# Fitting a nanobody to a PRC-barrel domain protein

The surface this nanobody covers is a patch of helices and loops on a PRC-barrel domain-containing protein from Pseudomonadota. A helix bearing a histidine and two tyrosines runs out into a loop of glycine, leucine and isoleucine, with more hydrophobic side chains and an aspartate nearby.

The target sequence: MSDMARENHGDLIASDRVEGTTVYNRQGERLGHISNFMVDKRSGQVRYAVLSFGGFLGMGSDHYPLPWSMLNYDTEKGGYVVDLAKDILDQAPRHLPDERPDYDDAYGRSVFHYYGLIYPW

The starting nanobody: QVQLQESGGGLVQAGGSLRLSCAASGRTSGIVTMGWFRQAPGKEREFVAAVNLLTGETYYADSVKGRFTISRDNAKNTVFLQMNSLKPEDTAVYYCAGRFPSGSDDYLFDFDYWGKGTQVTVSS

Backbone model:
């Protein structure tokens, strides 16, 4: 039985089911996968899903923090869909996997405002 | 490279309704927010409503909350403003606007592209 055959019940999903999940654009093309979440230490809310995108054969990819509200789970694809055109990703905030910045409020504002979203914290 | 075309303005009695449309054409794939502003004679342009095209999140000026509803049609790159319970103070030219992403601490409602506007007149 593949991991895709496991059903989610209710309003929760296990974090190990989300990490590594494929991310698609709205045309159904694979963009990459979820590398990890960034979770608020106090509230427990997920603030970002970190997209691993780019490169070739797993080399040269970058990490793109995406505000969590941008992700929509698609049960038929077994993955997340983001409504992102290439033009938006070309200049989006990103970092190398091993050069993660502090996700402080200044960085968070730059990420959220890039995508036209209010930074609520 | 983006053109915004408003439609649906006109004359309506107080308490009535109008629905504005804004069609975006050209290089629209990079737009992250679309919204509506208005300008009455002798006043500065003011924000009315906006919708984030990536998430669907909506924003409203306090003066229109509960009366106006912004919505979108993703298939046509069109946004709508449903204006109910109109008042004489809603009389203005209504402008559609679009925002591209910015890598700086820009204001969320500092929009890049503007339509030519459509007149809304609410008579008492």
């Amino acid at each position: 039985m593949s991991d895709m055959a496991r059903e989610n019940h209710g309003d929760l999903i296990a974090s190990d089911r989300v990490e590594g999940t494929t991310v698609y654009n709205r045309q159904g093309e694979r963009l990459g996968h979820i590398s990890n979440f960034m979770v608020d230490k106090r509230s427990g809310q997920v603030r970002y899903a970190v997209l691993s995108f780019g490169g070739f054969l797993g080399m040269g990819s970058d990490h793109y923090p995406l505000p969590w509200s941008m992700l929509n789970y698609d049960t038929e694809k077994g993955g997340y869909v983001v409504d992102l055109a290439k033009d938006i990703l070309d200049q989006a905030p990103r970092h190398l996997p091993d050069e993660r910045p502090d996700y402080d409020d200044a960085y968070g504002r730059s990420v959220f405002h890039y995508y036209g979203l209010i930074y609520p914290w | 490279q983006v053109q915004l075309q408003e439609s649906g303005g006109g004359l309506v009695q107080a308490g009535g309704s109008l629905r504005l449309s804004c069609a975006a054409s050209g290089r629209t794939s990079g737009i992250v927010t679309m919204g509506w502003f208005r300008q009455a004679p002798g006043k500065e342009r003011e924000f009315v409503a906006a919708v984030n095209l990536l998430t669907g999140e909506t924003y409203y000026a306090d003066s229109v909350k509960g009366r106006f509803t912004i919505s979108r049609d993703n298939a046509k790159n069109t946004v709508f403003l449903q204006m109910n319970s109109l008042k004489p103070e809603d009389t203005a030219v209504y402008y559609c606007a679009g925002r591209f992403p910015s890598g700086s601490d820009d204001y969320l409602f500092d929009f890049d592209y503007w339509g030519k506007g459509t007149q809304v007149t609410v008579s008492s």

Residues are numbered sequentially along each chain, without an antibody numbering scheme. At the start, the binder's CDR1 loop lies by target Asp87, Ile88 and Tyr115. CDR2 reaches target Ser69, Met70, Leu84 and the stretch from Tyr115 to Ile118, while CDR3 lies over His113, Tyr114 and their neighbors.

Every structure and outcome here is computed, and none has been confirmed by experiment. Each design makes a few swaps in the parent sequence, meaning the best binder so far, and is compared with it.

1. The first design combines Arg99Met and Pro101Asn in CDR3. Arg99 hydrogen-bonds to the backbone of target His113, and Pro101 rests against target Ile88 and Tyr114. What happens to predicted binding is that it drops sharply. The nanobody has no reliable placement, so its new contacts are unknown. Methionine cannot donate arginine's hydrogen bond, and asparagine is a polar substitute for a nonpolar ring, so either could be responsible.

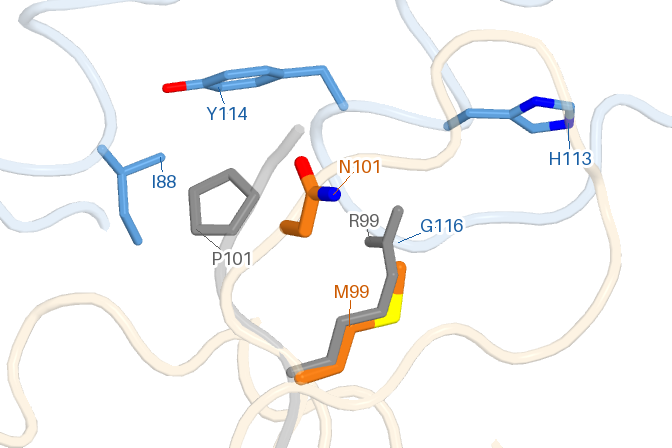
Arg99Met and Pro101Asn are overlaid on the parent's pose near target Ile88, His113 and Tyr114, with old side chains gray, new ones orange and target residues blue. Only one of the repeated predictions is pictured each time, with dashes for its possible hydrogen bonds; the text goes by what most predictions agree on, which may be fewer bonds.

2. Next come Gly30Ile in CDR1 and Gly103Leu, Asp106Glu and Tyr107Ser in CDR3. Gly30 grazes target Asp87 and Ile88, Gly103 grazes Tyr114, Asp106 grazes His113, and Tyr107 has no lasting contact. The outcome is a predicted gain in binding, and this becomes the parent sequence. Ile30 now leans on target Asp87 and Leu103 on target Pro93 and Tyr114, while Glu106 and Ser107 hold no contact. Replacing the glycines plausibly buries more surface, though no swap can be credited alone.

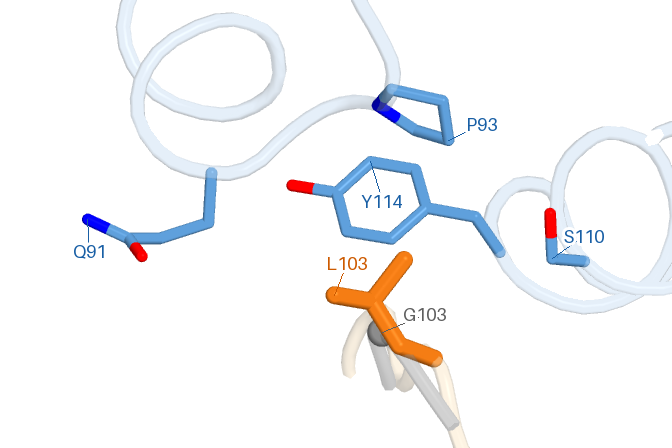
Gly103Leu is shown beside target Gln91, Pro93, Ser110 and Tyr114.

3. This design makes Asn52Tyr and Leu54Asn in CDR2, plus Pro101Ala and Leu108Asp in CDR3. Asn52 hydrogen-bonds to the target backbone at Tyr115 and Gly116, and Leu54 sits against target Met70, Leu84 and Tyr115. Pro101 touches target Tyr114, while Leu108 covers target His113 and Gly116 through Ile118. The effect on predicted binding is strongly negative, and no dependable complex emerges. Polar replacements for the leucines probably suit these greasy patches poorly, and tyrosine may be too large for asparagine's place.

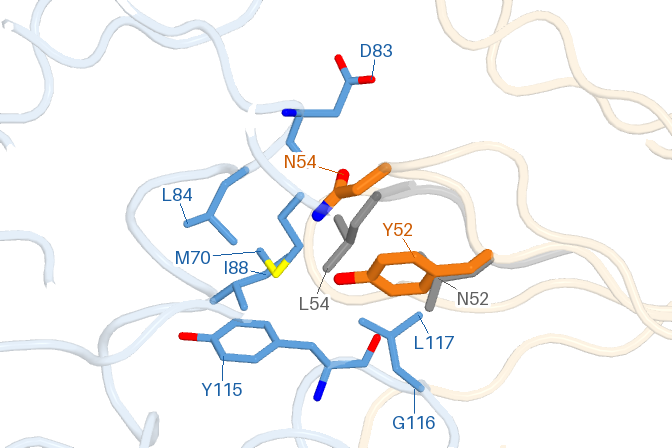
Asn52Tyr and Leu54Asn are overlaid on the parent's pose near target Met70, Leu84, Tyr115 and Gly116.

4. Ile30Leu and Thr55Val accompany two reversions, Leu103Gly and Ser107Tyr. Ile30 touches target Asp87, Thr55 in CDR2 touches target Ser69, Met70 and Leu117, and Leu103 touches target Pro93 and Tyr114. Ser107 has no regular partner. With these swaps installed, the nanobody is predicted to be an equivalent binder, so the parent stays. Val55 keeps the contacts of the similarly shaped threonine, Leu30 adds target Ile88, and Gly103 only brushes target Ser110 and Tyr114. Either gains and losses cancel, or Leu103 contributes less than its contacts suggest.

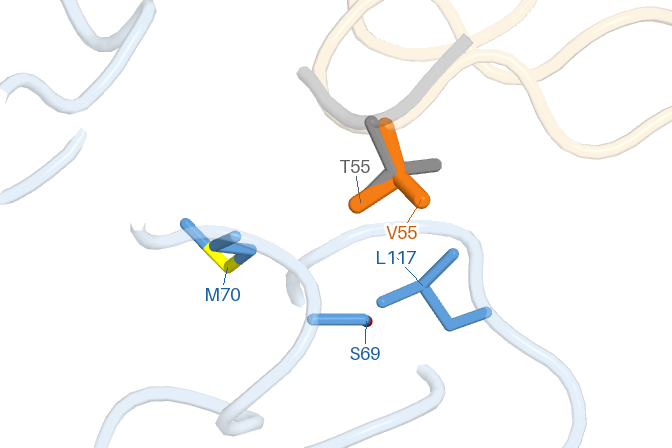
Thr55Val is shown with target Ser69, Met70 and Leu117.

5. Arg99Gly and Leu103Ile change the residue bonded to target His113 and the one lying on target Pro93 and Tyr114. Predicted binding goes down steeply, with no trustworthy placement on the target. Glycine removes arginine's hydrogen bond and may loosen CDR3. That seems a likelier cause than exchanging leucine for its isomer, although this design does not separate them.

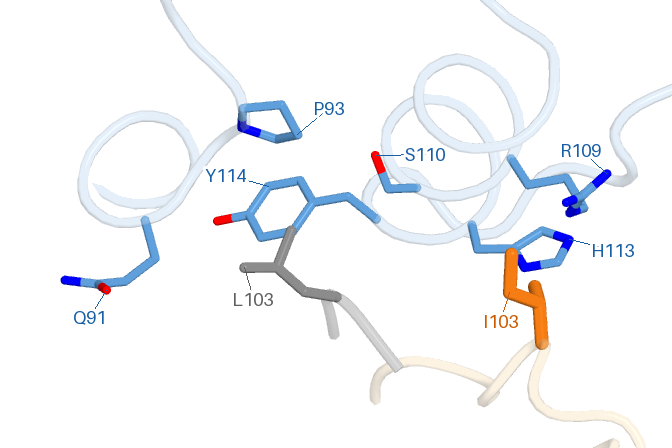
Leu103Ile is overlaid on the parent's pose near target Pro93, Ser110, His113 and Tyr114.

6. Pro101Ser and Ser102His alter CDR3 neighbors that both meet target Tyr114, Pro101 through packing and Ser102 through a hydrogen bond between backbones. The outcome is a large predicted loss of binding. Ser101 still touches that tyrosine and even hydrogen-bonds to it, but His102 only skims target His113 and Tyr114, and the backbone bond is gone. Proline's rigidity may help shape this loop in a way that a new hydrogen bond cannot replace.

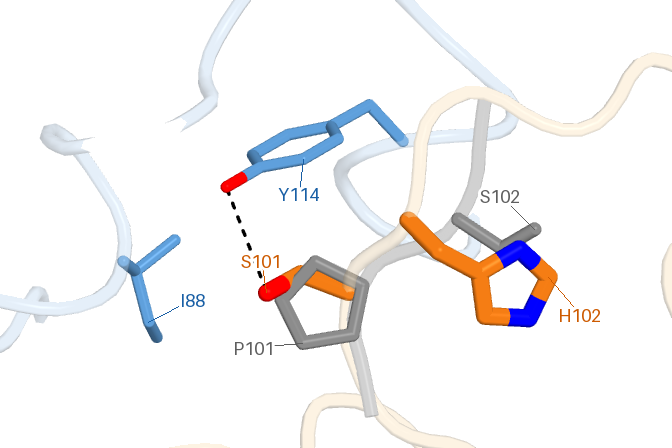
Pro101Ser and Ser102His are shown with target Ile88 and Tyr114.

7. Ser102Pro and Ser104Gln replace two CDR3 serines, the first backbone-bonded to target Tyr114 and the second lightly touching target His113. The effect on predicted binding is negative. Pro102 lies against target His113 and Tyr114, and Gln104 reaches target Ser110. However, the backbone bond disappears, along with Arg99's bond to target His113 and Leu103's contact with target Pro93. Proline has no backbone NH and restricts the chain, so it may be shifting the surrounding loop.

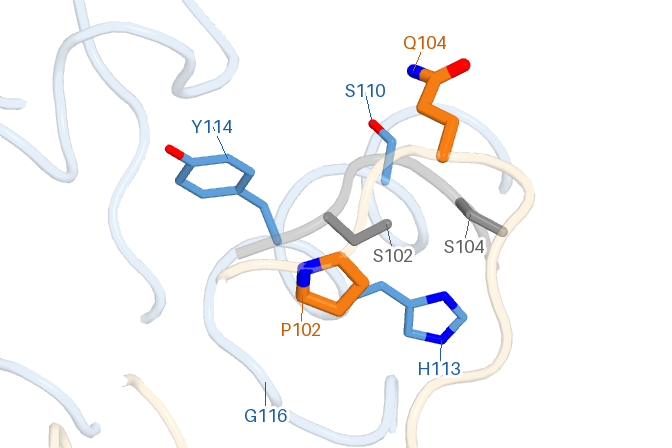
Ser102Pro and Ser104Gln are shown with target Ser110, His113, Tyr114 and Gly116.

8. Ile31Leu in CDR1 is paired with Asp105Tyr in CDR3. Ile31 has no persistent contact, and Asp105 just reaches target Arg109 and His113. With both installed, the nanobody is expected to bind about equally well, and the parent is kept. Neither new side chain settles on the target, which may be why so little changes.

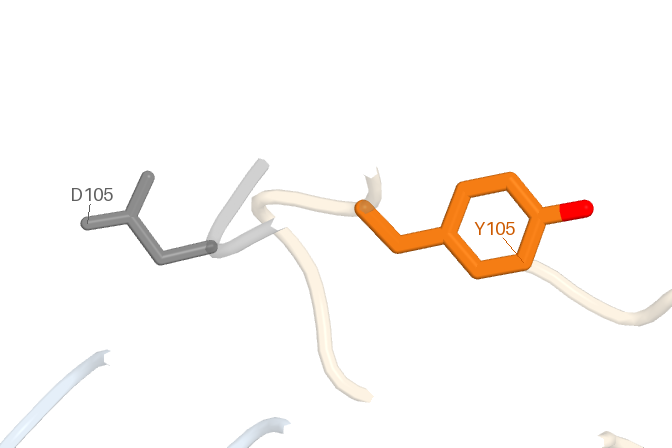
Asp105Tyr is shown with the parent overlaid on the new pose and no target residue close enough to draw.

9. Ile30Val and Thr33Arg in CDR1 join Ser102Pro and Leu108Trp in CDR3. Ile30 touches target Asp87, Thr33 grazes target Gly116, Ser102 bonds to target Tyr114, and Leu108 covers target His113 and Gly116 through Ile118. What happens to predicted binding is that it falls a long way, leaving the complex too uncertain to read. Arginine and tryptophan may both crowd the area around target Gly116, and Pro102 may again disturb CDR3.

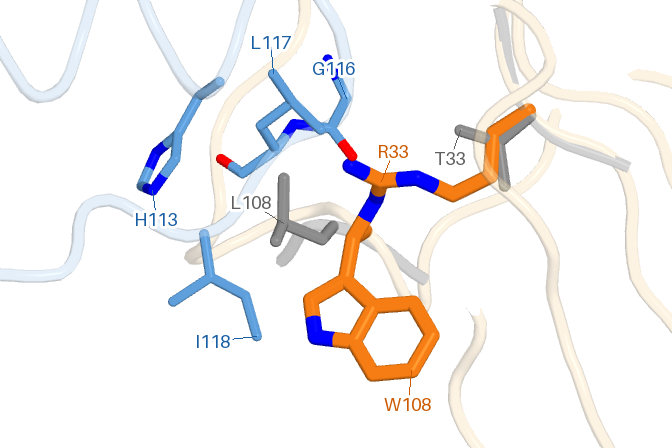
Leu108Trp and Thr33Arg are overlaid on the parent's pose near target His113, Gly116, Leu117 and Ile118.

10. Asp105Lys and Phe109Trp both fall in CDR3. Asp105 brushes target Arg109 and His113, while the binder's Phe109 has no stable contact. The outcome is a predicted gain in binding, and both swaps enter the parent sequence. Neither Lys105 nor Trp109 holds a contact with the target, so the contacts do not explain the gain. An effect on the loop's own shape is possible.

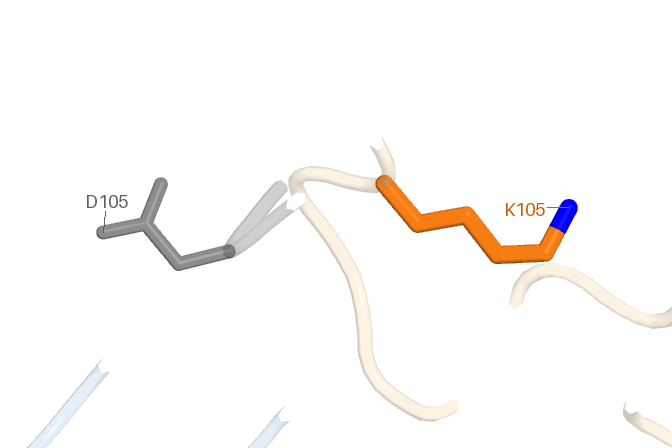
Asp105Lys is shown with the previous parent overlaid on the new pose and no target residue within drawing range.

11. This design combines Leu54Tyr and Arg99Thr. Leu54 nestles against target Met70, Leu84 and Tyr115, and Arg99 bonds to the backbone of target His113. The effect on predicted binding is strongly negative. Tyr54 keeps leucine's partners and adds target Asp83, but Thr99 loses touch with the target. Threonine is probably too short to stand in for arginine, and tyrosine's bulk may carry its own cost.

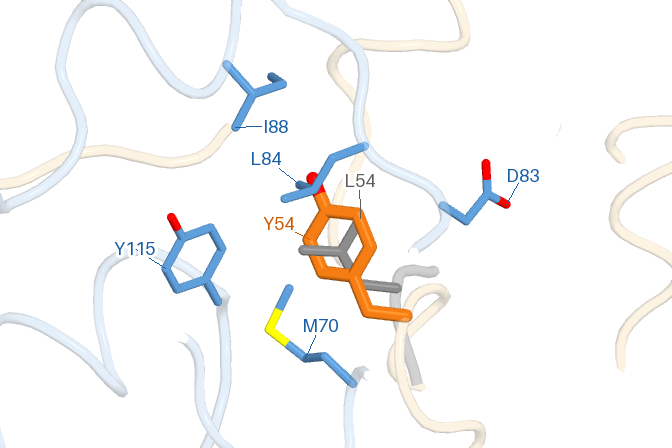
Leu54Tyr is shown among target Met70, Asp83, Leu84, Ile88 and Tyr115.

12. Leu54Trp, Thr55Val, Ser102Asn and Leu103Ser arrive together. Leu54 touches target Met70, Leu84 and Tyr115, and Thr55 touches target Ser69, Met70 and Leu117. In this parent, Ser102 only skims target His113 and Tyr114, while Leu103 lies on target Pro93 and Tyr114. With these swaps installed, the nanobody is predicted to be an inferior binder. Trp54 trades target Met70 for Ile88, Ser103 trades target Pro93 for Ser110, and contacts at binder positions 55 and 102 are unchanged. Since design 4 tolerates Val55 and the removal of Leu103, the oversized tryptophan is the leading suspect.

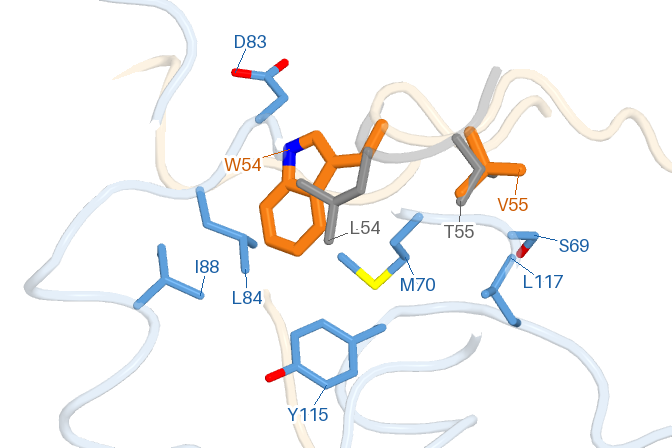
Leu54Trp and Thr55Val are shown with target Ser69, Met70, Leu84, Ile88, Tyr115 and Leu117.

13. Ser29Leu and Asn52Leu put leucines into CDR1 and CDR2. Ser29 lightly touches target Ala85, Asp87 and Ile88. Asn52 bonds to the target backbone at Tyr115 and Gly116 and rests on Leu117. Predicted binding goes down sharply. Leu29 makes only glancing contact, while Leu52 keeps target Leu117 but loses the hydrogen bonds. Elsewhere, Val32 gains target Gly116 and Leu108 loses target His113. Leucine is close to asparagine in size, so the missing polar amide is the likely problem.

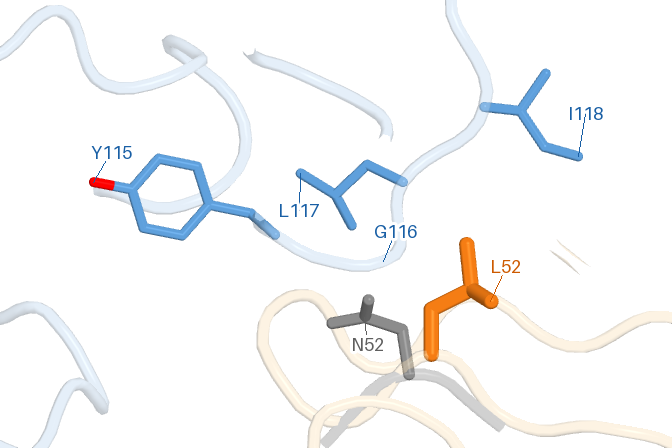
Asn52Leu is shown beside target Tyr115, Gly116, Leu117 and Ile118.

14. Leu54Pro and Leu103Trp replace the leucine on target Met70, Leu84 and Tyr115 and the one on target Pro93 and Tyr114. The outcome is a predicted loss of binding. Trp103 keeps the old partners, adds target Ala92 and hydrogen-bonds to the backbone of target Gln91. Pro54, however, retains only target Leu84. The thinner CDR2 packing probably outweighs anything the tryptophan offers.

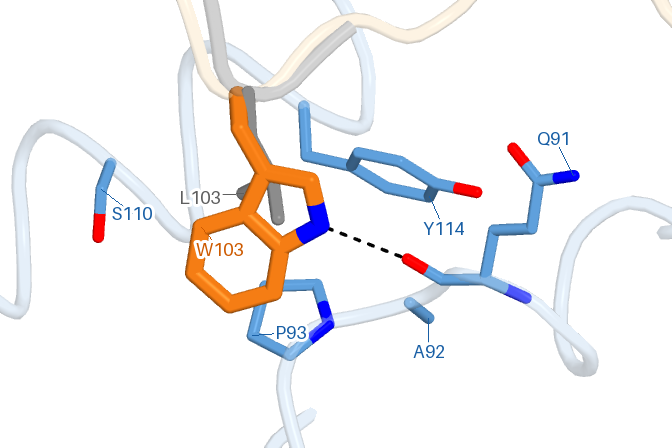
Leu103Trp is shown with target Gln91, Ala92, Pro93 and Tyr114.

15. Pro101Met and Leu103Tyr enlarge two CDR3 residues that share target Tyr114. Pro101 also touches target Ile88, and Leu103 touches target Pro93. The effect on predicted binding is negative. Tyr103 keeps the same partners, Met101 extends to target Leu84 and Tyr115, and Val32 picks up target Gly116. The wider contact does not explain the loss, but a flexible methionine may support the loop less well than proline.

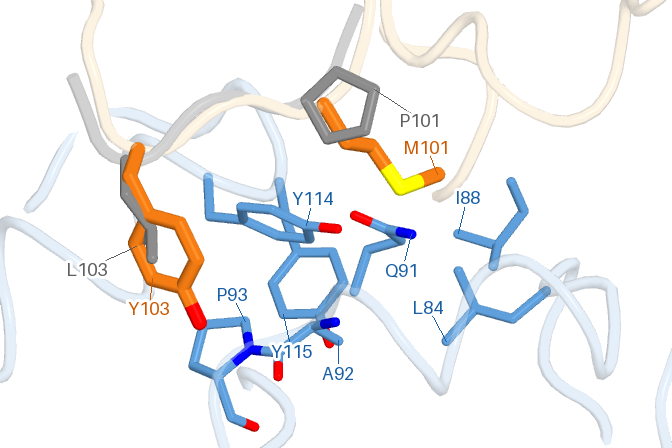
Pro101Met and Leu103Tyr are shown among target Leu84, Ile88, Pro93, Tyr114 and Tyr115.

16. Asn52Ala and Thr55Leu both sit in CDR2. Asn52 bonds to the target backbone at Tyr115 and Gly116, and Thr55 touches target Ser69, Met70 and Leu117. With the pair installed, the nanobody is predicted to be a far inferior binder. Ala52 scarcely reaches target Gly116 and Leu117, and Leu55 loses target Met70. Pro101 also slips off target Ile88, although Val32 gains target Gly116. The lost hydrogen bonds are again the likeliest cause.

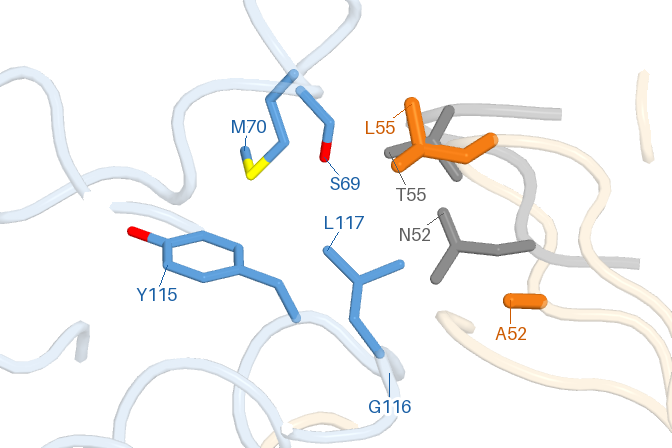
Asn52Ala and Thr55Leu are shown with target Ser69, Met70, Tyr115, Gly116 and Leu117.

17. Arg27Gly and Arg99Gln replace two arginines. Arg27 in CDR1 forms a salt bridge with target Asp87, and Arg99 bonds to the backbone of target His113. What happens to predicted binding is that it drops steeply. Gly27 holds no contact, and Gln99 merely brushes target Gly116. Glutamine can donate hydrogen bonds but lacks arginine's reach and charge, and losing the salt bridge may add to the cost.

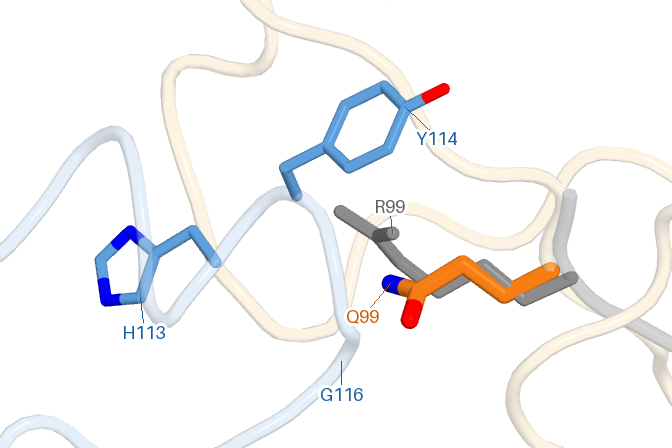
Arg99Gln is shown near target His113, Tyr114 and Gly116.

18. Ile31Leu in CDR1 and Phe100Leu in CDR3 change residues that have no sustained contact with the target. The outcome is a predicted gain in binding, and both swaps are kept. Leu31 grazes target Ile88, Leu100 holds no contact, and the binder's framework Arg72 gains a salt bridge with target Asp83. A small shift in how the nanobody sits could account for this. Ile31Leu also appears in the neutral design 8, which hints at Phe100Leu or the combination, though the parent differs there.

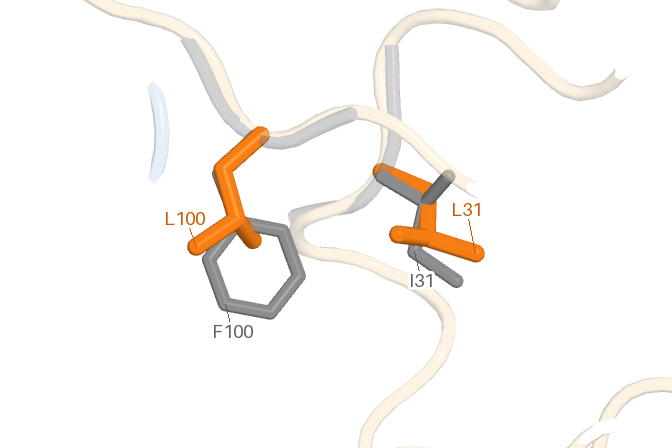
Ile31Leu and Phe100Leu are shown with no target residue close enough to draw.

The best sequence overall is design 18: QVQLQESGGGLVQAGGSLRLSCAASGRTSILVTMGWFRQAPGKEREFVAAVNLLTGETYYADSVKGRFTISRDNAKNTVFLQMNSLKPEDTAVYYCAGRLPSLSKESLWDFDYWGKGTQVTVSS

It carries Gly30Ile, Gly103Leu, Asp106Glu and Tyr107Ser from design 2, Asp105Lys and Phe109Trp from design 10, and Ile31Leu and Phe100Leu from design 18. Its interface is modelled with confidence, and it is predicted to bind far better than the starting nanobody.

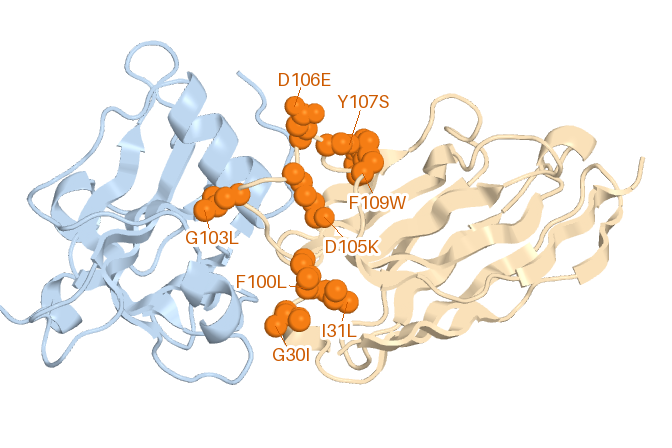
The whole final complex is shown with the target pale blue, the binder pale orange and side chains that differ from the start as orange spheres.

What the predictions favor most is a binder that hydrogen-bonds to the target's backbone where the helix ends, between His113 and Gly116. The binder's Asn52 and Arg99 do this, one with a short amide and the other with a long, charged side chain. Every design that replaces either has much weaker predicted binding, although each also carries other swaps.

Around those bonds, the predictions favor moderately sized, mostly nonpolar side chains. Leu54 fits target Met70, Leu84 and Tyr115, Pro101 fits target Ile88 and Tyr114, and Leu108 covers target His113 and Gly116 through Ile118. Binder position 55 appears to accept threonine or valine. Leu103 extends the packing to target Pro93 but may be dispensable, and Arg27 and Arg72 pair with target Asp87 and Asp83, respectively.

The swaps to avoid, going by these combined changes, are polar residues, aromatics or proline at binder position 54, aspartate or tryptophan at 108, proline at 102, and replacements for Pro101. The predicted gains all come from changing loop residues that have little or no prior contact with the target while leaving the central contacts in place.